An aspartate, carrying its negative charge on a helix beside a leucine and an isoleucine, marks this site on a bacterial nuclear transport factor 2 family protein. The binder is a nanobody (VHH) of 114 residues, numbered sequentially along its chain rather than by an antibody scheme. All structures and binding changes described here are computed, not measured.

The target sequence is: MTQAEGTQPLDELIEAVHWYFDALYEGDAELFAKVMHPRVRLFSATDEPMVELDLPTYMDIVRNRPSPASRNDPRHDRVLSIEVATPTTAHVRVQDAVLPKMFTDDLTFLRVDGQWKIVSKVWHYVLAEPGAPKV

The starting binder sequence is: DVQLQESGGGLVQAGGSLRLSCAASGSFLNFYSVGWWRQAPGKEREFVARIIYQTLTILADSVKGRFTISIDSAENTLALQMNRLKPEDTAVYYCFAYSRREYWGQGTQVTVSS

This is the structural model for those sequences.
């Protein structure tokens, strides 16, 4: 029986998703830059006009808002689906929050130089209701 | 540093049930993923079930509808409930956890007799 034999691509992807959640919760723009590909694009049509962001713009937004951690918000991180479709492509659907916004994020990953990087984030949010149960 | 210990293995007749448990030296809620793999004699270790980020459960096709995976937060254990066992389920079952690196238990034997 051998312990600690090699990491499977799925486990590496789960770890990348963990860093994504931590970056969001902590408001850590530098951590986002490590998990996102430099050419990432971010889109949402929840609001009009449609939002389109590149990485530098997204990092500025993150730096200039209060983080969920700074407000001691409960974590709402969930993985709804995860699929490693090919050696270099994967998709993960997650839920997370920067209250009062509750997000469903579709994340498309490429495996580049042995690392999973987000190349697309497409999201929709709903507003949390006052007094909603925390879990 | 993190240790995983399985229990609940044994000999059972086909059609029967077993419940495996895994205890950890740290909280199961701190792992990004936890699960069960198995290895039959002469075969490679194969995936059985996992829970990803405490919310997404994935089961191997061969055990869907028969096996259930769960975390008991109060007891800090990872469980595998195995129902309608078949001789093909005979294997050493390993508890698995992942957080920055892999952690494996030492395994518990499950033997399903005809």
């Amino acid at each position: 029986m051998t312990q600690a034999e090699g990491t499977q691509p799925l486990d590496e992807l789960i770890e990348a998703v963990h860093w994504y959640f931590d970056a969001l919760y902590e408001g850590d723009a530098e951590l986002f830059a490590k998990v996102m590909h430099p050419r990432v694009r971010l889109f949402s049509a929840t609001d009009e006009p449609m939002v389109e962001l590149d990485l530098p713009t997204y990092m500025d937004i993150v730096r200039n808002r209060p983080s969920p951690a700074s407000r001691n918000d409960p974590r709402h991180d969930r993985v709804l689906s995860i699929e490693v479709a090919t050696p270099t492509t994967a998709h993960v659907r997650v839920q997370d929050a920067v209250l009062p916004k509750m997000f469903t994020d579709d994340l498309t990953f490429l495996r580049v130089d042995g690392q999973w990087k987000i190349v697309s984030k497409v999201w929709h949010y709903v507003l949390a209701e006052p007094g909603a149960p925390k879990v | 540093d993190v240790q995983l210990q399985e229990s609940g293995g044994g000999l059972v007749q086909a059609g029967g049930s077993l419940r495996l448990s895994c205890a950890a030296s740290g909280s199961f809620l701190n792992f990004y993923s936890v699960g069960w793999w198995r290895q039959a004699p002469g075969k490679e270790r194969e995936f059985v079930a996992r829970i990803i980020y405490q919310t997404l459960t994935i089961l191997a096709d061969s055990v869907k509808g028969r096996f259930t995976i769960s975390i008991d937060s109060a007891e800090n254990t990872l469980a595998l409930q195995m129902n309608r066992l078949k001789p093909e389920d005979t294997a050493v079952y390993y508890c698995f956890a992942y957080s920055r690196r892999e952690y494996w238990g030492q395994g518990t034997q499950v033997t399903v007799s005809s």

The site joins a helical face of the target, including Asp11, Glu15 and His18, to a strand running from Arg78 to Ile82. The binder meets the helix with all three CDRs and the strand with CDR2. Each step mutates the reference, meaning the best design so far, and is compared with it.

## Step 1: positions 50 and 100

If the binder is given p.Arg50Met and p.Arg100Lys, it will likely bind the target far worse. In CDR2, Arg50 packs against the target's Leu10 and forms a salt bridge with Asp11, whereas neutral methionine only grazes Leu10. Position 100, in CDR3, brushes the target's Glu15 before and after, losing only a faint contact with Trp19. The missing salt bridge is the likelier cause, although the two mutations are not separated.

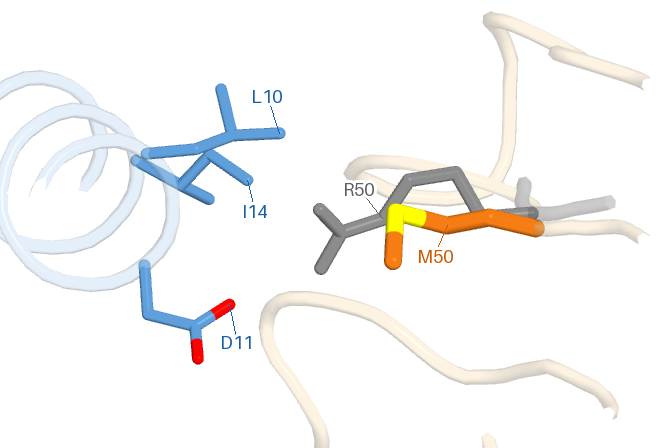
The p.Arg50Met mutation near Leu10, Asp11 and Ile14, with the old side chain in gray, the new one in orange and target residues in blue. In every panel, a dashed line is a polar contact in that particular model; the text follows the consensus of the predictions, so the two can differ.

## Step 2: positions 52 and 100

Predicted binding strength for the variant with p.Ile52Val and p.Arg100Thr is lower than for the reference. Valine in CDR2 keeps the isoleucine's contacts with the target's Ile14 and Val79, and the binder's Arg50 now also rests on Ile14. Thr100 remains at the fringe of Glu15. The contacts offer no clear explanation, though a smaller side chain may fill the gap between helix and strand less well, and a positive charge near Glu15 is lost.

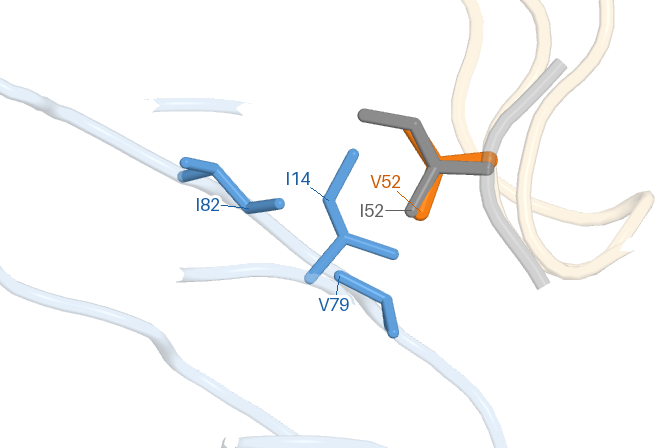
The p.Ile52Val mutation near the target's Ile14, Val79 and Ile82.

## Step 3: positions 50 and 102

The variant with p.Arg50Lys and p.Glu102Lys is predicted to be severely impaired in binding. In the reference, Arg50 pairs with the target's Asp11, while Glu102 in CDR3 hydrogen-bonds to the backbone of Thr7 and sits uncomfortably close to the same aspartate. Two lysines might seem to suit an acidic partner, yet the variant cannot be placed reliably on the target. This step alone cannot say which mutation is responsible.

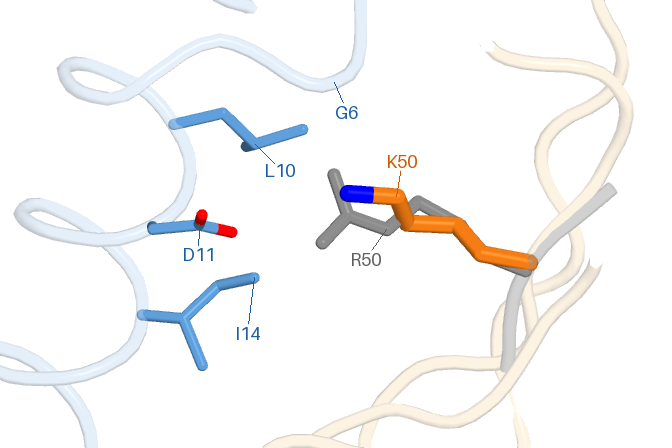
The p.Arg50Lys mutation near the target's Gly6, Leu10, Asp11 and Ile14.

## Step 4: position 50

With p.Arg50Lys alone, the modelled hold on the target loosens sharply. Again no dependable pose emerges, so this mutation could account for the previous result by itself. Lysine keeps the charge but lacks arginine's longer reach and flat guanidinium group, which can offer a carboxylate two hydrogen bonds. The pairing with the target's Asp11 appears to depend on shape as well as charge.

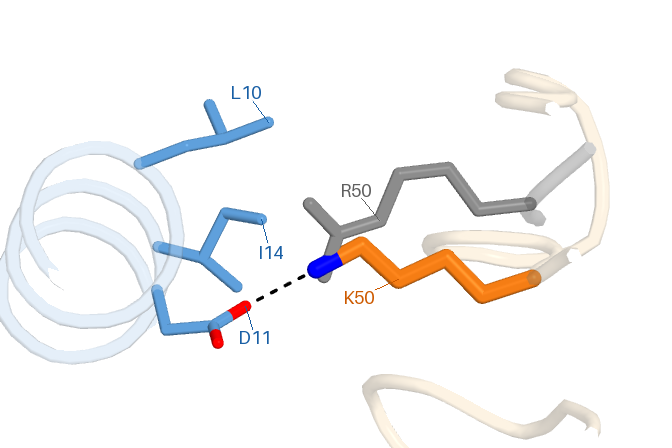
The p.Arg50Lys mutation beside the target's Leu10, Asp11 and Ile14.

## Step 5: position 32

Modelling of p.Tyr32Asn places it below the reference. Tyr32, in CDR1, lies against the target's Glu15 and His18 and hydrogen-bonds to the histidine. Asparagine preserves both interactions with His18 but no longer reaches Glu15. The broad aromatic ring therefore seems to contribute something that the hydrogen bond alone does not.

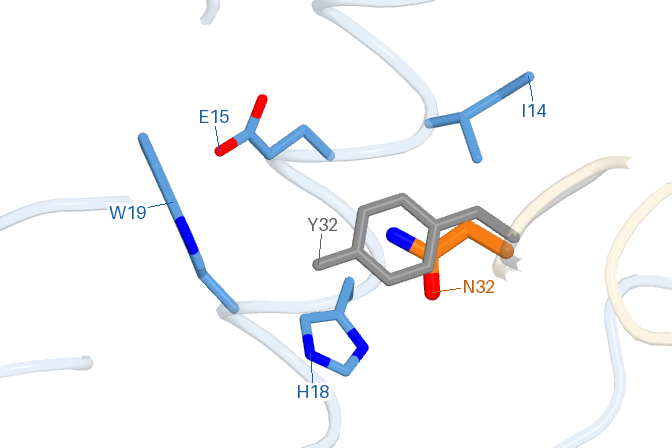
The p.Tyr32Asn mutation near the target's Ile14, Glu15, His18 and Trp19.

## Step 6: position 56

If the binder receives p.Leu56Glu, it is expected to bind much more weakly. Leu56, in CDR2, covers the target's Leu80, Ser81 and Ile82, and with glutamate there the complex has no trustworthy arrangement. A carboxylate on this largely nonpolar stretch would probably give up water without finding a compensating charge.

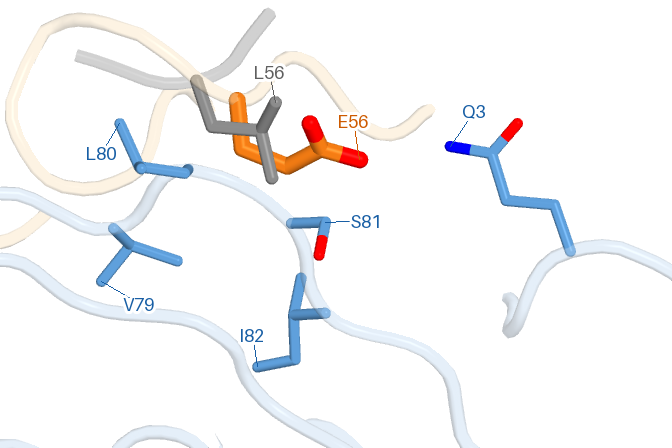
The p.Leu56Glu mutation near the target's Val79, Leu80, Ser81 and Ile82.

## Step 7: positions 50 and 52

Computed binding strength for the variant with p.Arg50Lys and p.Ile52Phe falls far short of the reference. No reliable pose remains in which to look for the salt bridge to the target's Asp11 or the packing on Ile14 and Val79. Since lysine at position 50 already has this effect, the step shows only that phenylalanine does not rescue it.

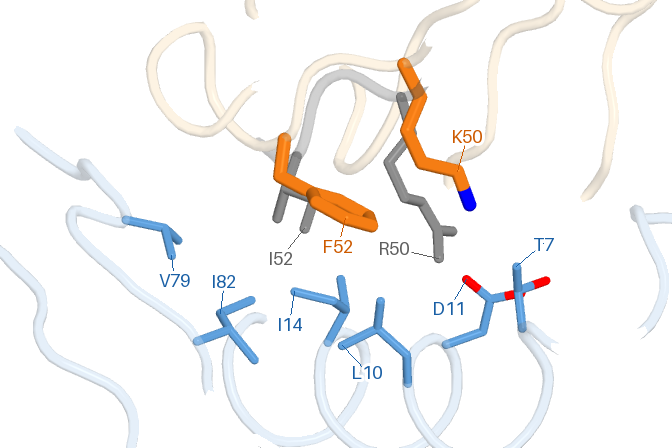
The p.Ile52Phe and p.Arg50Lys mutations near the target's Leu10, Asp11, Ile14 and Val79.

## Step 8: position 55

The p.Thr55Ile variant is heavily impaired in predicted binding. Thr55, in CDR2, packs on the target's Arg78 and hydrogen-bonds to the backbone of Val79, while the isoleucine variant finds no convincing placement. Isoleucine shares threonine's branching but is larger and has no hydroxyl, so it plausibly leaves a polar backbone group on the strand without a partner.

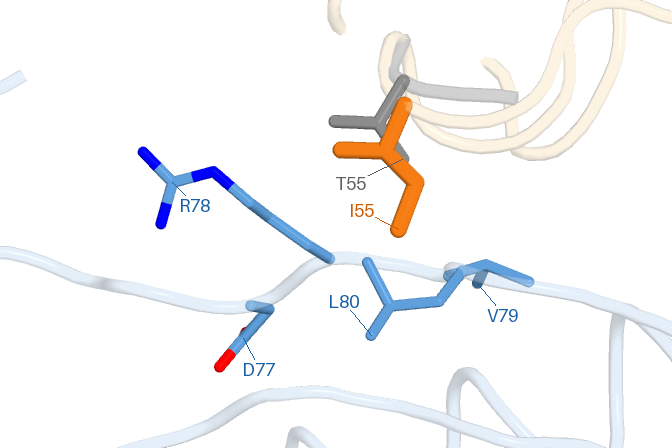
The p.Thr55Ile variant laid onto the earlier design's pose, near the target's Asp77, Arg78, Val79 and Leu80.

## Step 9: position 56

With p.Leu56Phe, the predicted grip on the target slackens greatly. Phenylalanine retains the leucine's contacts with the target's Leu80, Ser81 and Ile82 and adds Val79, so the contacts do not explain the loss. A rigid ring may simply fit this surface poorly. Taken with the glutamate variant, the result suggests that both nonpolar character and leucine's shape matter here.

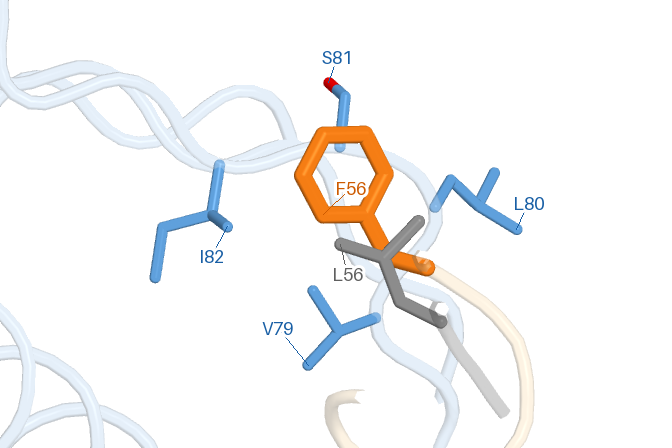
The p.Leu56Phe mutation against the target's Val79, Leu80, Ser81 and Ile82.

## Step 10: position 102

Modelling of p.Glu102Arg puts it above the reference. The glutamate's hydrogen bond to the backbone of the target's Thr7 disappears, but so does its like charge beside Asp11. Arginine packs against Gln8 and Asp11 and forms a second salt bridge with the aspartate. Turning repulsion into attraction probably outweighs the lost bond, and this variant becomes the reference.

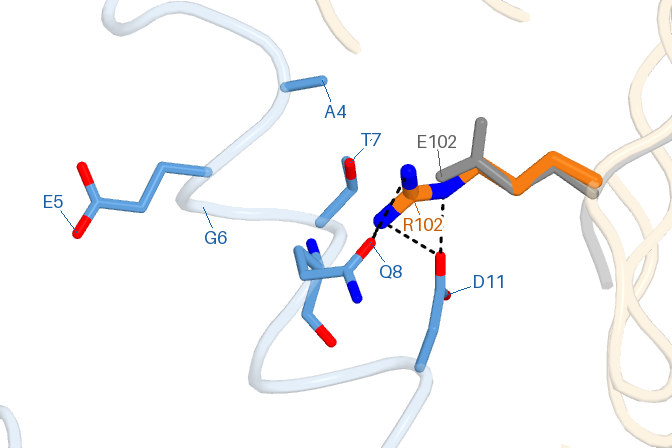
The p.Glu102Arg mutation near the target's Thr7, Gln8 and Asp11.

## Step 11: position 53

If the binder carries p.Tyr53Asp, it will likely bind far worse than the new reference. Tyr53, in CDR2, spans helix and strand, hydrogen-bonding to the target's His18 and packing on His18, Phe21, Asp77 and Val79. The aspartate variant yields no credible pose. Its short side chain is unlikely to cover that surface, and it would bring a negative charge toward Asp77.

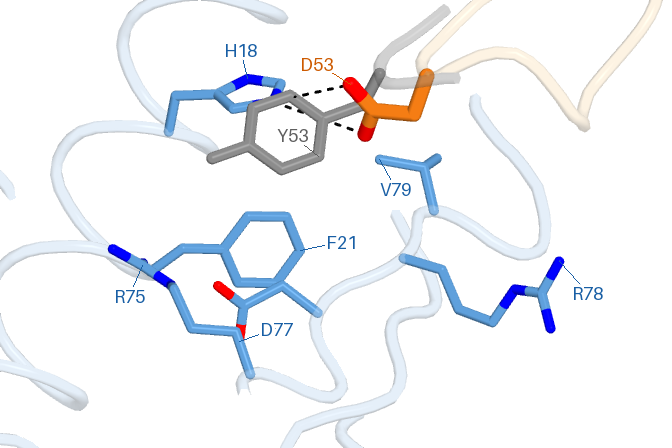
The p.Tyr53Asp mutation near the target's His18, Phe21, Asp77 and Val79.

## Step 12: positions 55 and 58

Binding strength for the variant with p.Thr55Val and p.Ile58Glu is predicted to be lower than for the reference. The binder shifts, and Val55 lies on the target's Val79, Ser81 and Ile82 without the backbone hydrogen bond. Position 58, in CDR2, moves from skimming Ile82 to packing on Thr7 and Leu10. The binder's Tyr53 leaves His18 for Ile14, its Ile52 gains Leu10, and its Tyr32 loses Glu15. Removing the hydroxyl may release the loop from the strand, but the glutamate could also drive the shift.

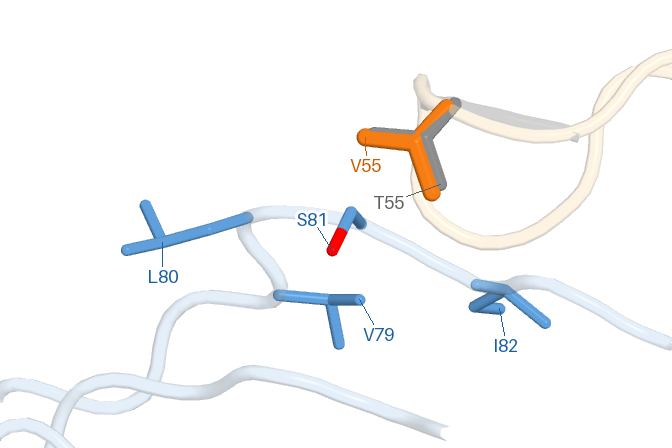
The p.Thr55Val mutation, with the old binder laid onto the new pose, near the target's Val79, Leu80, Ser81 and Ile82.

## Step 13: position 102

The p.Arg102His variant is impaired in modelled binding. Histidine still hydrogen-bonds to the target's Asp11, but the salt bridge and the packing on Gln8 and Asp11 are gone. Because histidine is shorter and mostly neutral, the result supports the inference that a long, positive side chain is useful here, beyond merely removing the original glutamate.

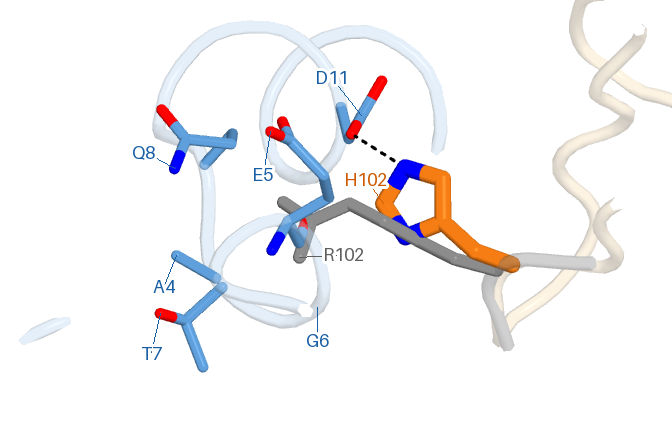
The p.Arg102His mutation near the target's Thr7, Gln8 and Asp11.

## Step 14: positions 55 and 98

With p.Thr55Ser and p.Tyr98Phe, the predicted hold on the target tightens. Serine drops a methyl group but keeps the packing on the target's Arg78 and the hydrogen bond to the Val79 backbone. In CDR3, Phe98 stays on Asp11 and exchanges the tyrosine's hydrogen bond with Glu15 for packing against it. The binder's Tyr32 also regains a hydrogen bond to His18, present at the start but absent from the reference. Slightly smaller side chains may let the loops settle better, though neither mutation can be credited alone. Both are carried forward in the new reference.

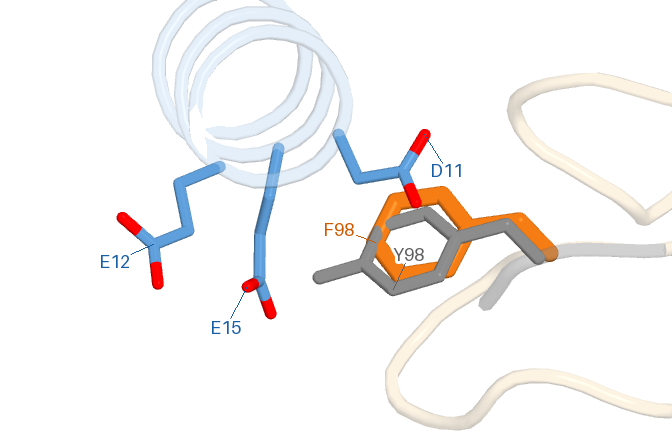
The p.Tyr98Phe mutation near the target's Asp11, Glu12 and Glu15.

## Step 15: position 55

Modelling of p.Ser55Ala ranks it far below the reference. Ser55 touches the target's Arg78 and bonds to the Val79 backbone, whereas alanine keeps no consistent contact with the target. Alanine adds no bulk, so crowding is an unlikely cause. Together with the isoleucine and valine variants, this points to the hydroxyl as the feature that matters.

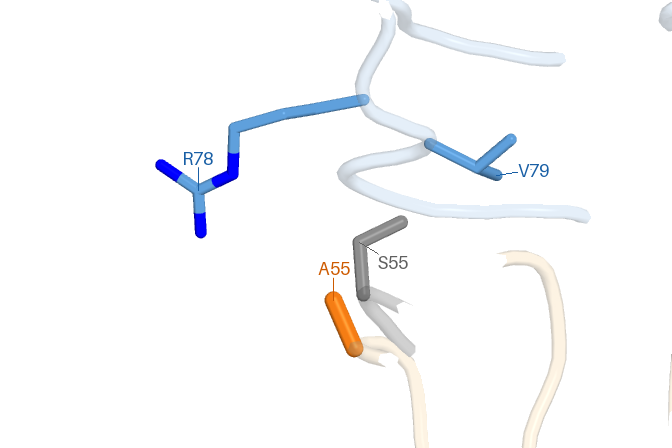
The p.Ser55Ala mutation near the target's Arg78 and Val79.

## The resulting design

The best design comes from step 14 and carries p.Thr55Ser, p.Tyr98Phe and p.Glu102Arg. It is predicted to bind far better than the starting binder, with a confidently modelled interface. At the edge of that interface, the binder's framework residues Trp37 and Phe47 rest on the target's Gly6 and Glu5, respectively, and its Ile58 also meets Glu5.

The final sequence is: DVQLQESGGGLVQAGGSLRLSCAASGSFLNFYSVGWWRQAPGKEREFVARIIYQSLTILADSVKGRFTISIDSAENTLALQMNRLKPEDTAVYYCFAFSRRRYWGQGTQVTVSS

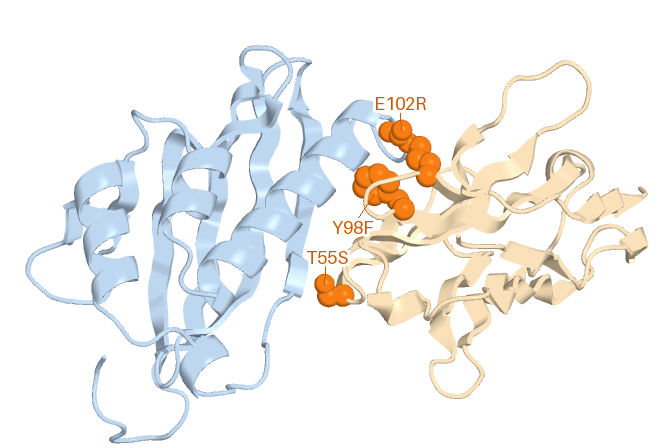
The whole final complex, with the target in pale blue, the binder in pale orange and side chains that differ from the start as orange spheres.

## What the target wants from a binder

The predictions favor arginine at binder positions 50 and 102, each forming a salt bridge with the target's Asp11. Further along the helix they favor aromatic rings: Tyr32 over Glu15 and His18, and Tyr53 reaching from His18 and Phe21 to the strand. Position 98 accommodates phenylalanine against Asp11 and Glu15, with no evident need for a hydroxyl.

On the strand, they favor a small hydroxyl-bearing residue at position 55, serine or threonine, to bond with the Val79 backbone, and leucine at position 56. Isoleucine at position 52 sits between the target's Ile14 and Val79, though its replacements are seen only alongside other mutations.

The predictions disfavor lysine as a stand-in for Arg50, glutamate or histidine at position 102, and short polar replacements for Tyr32 or Tyr53. They also argue against losing the hydroxyl at position 55 and against placing a negative charge or an aromatic ring at position 56.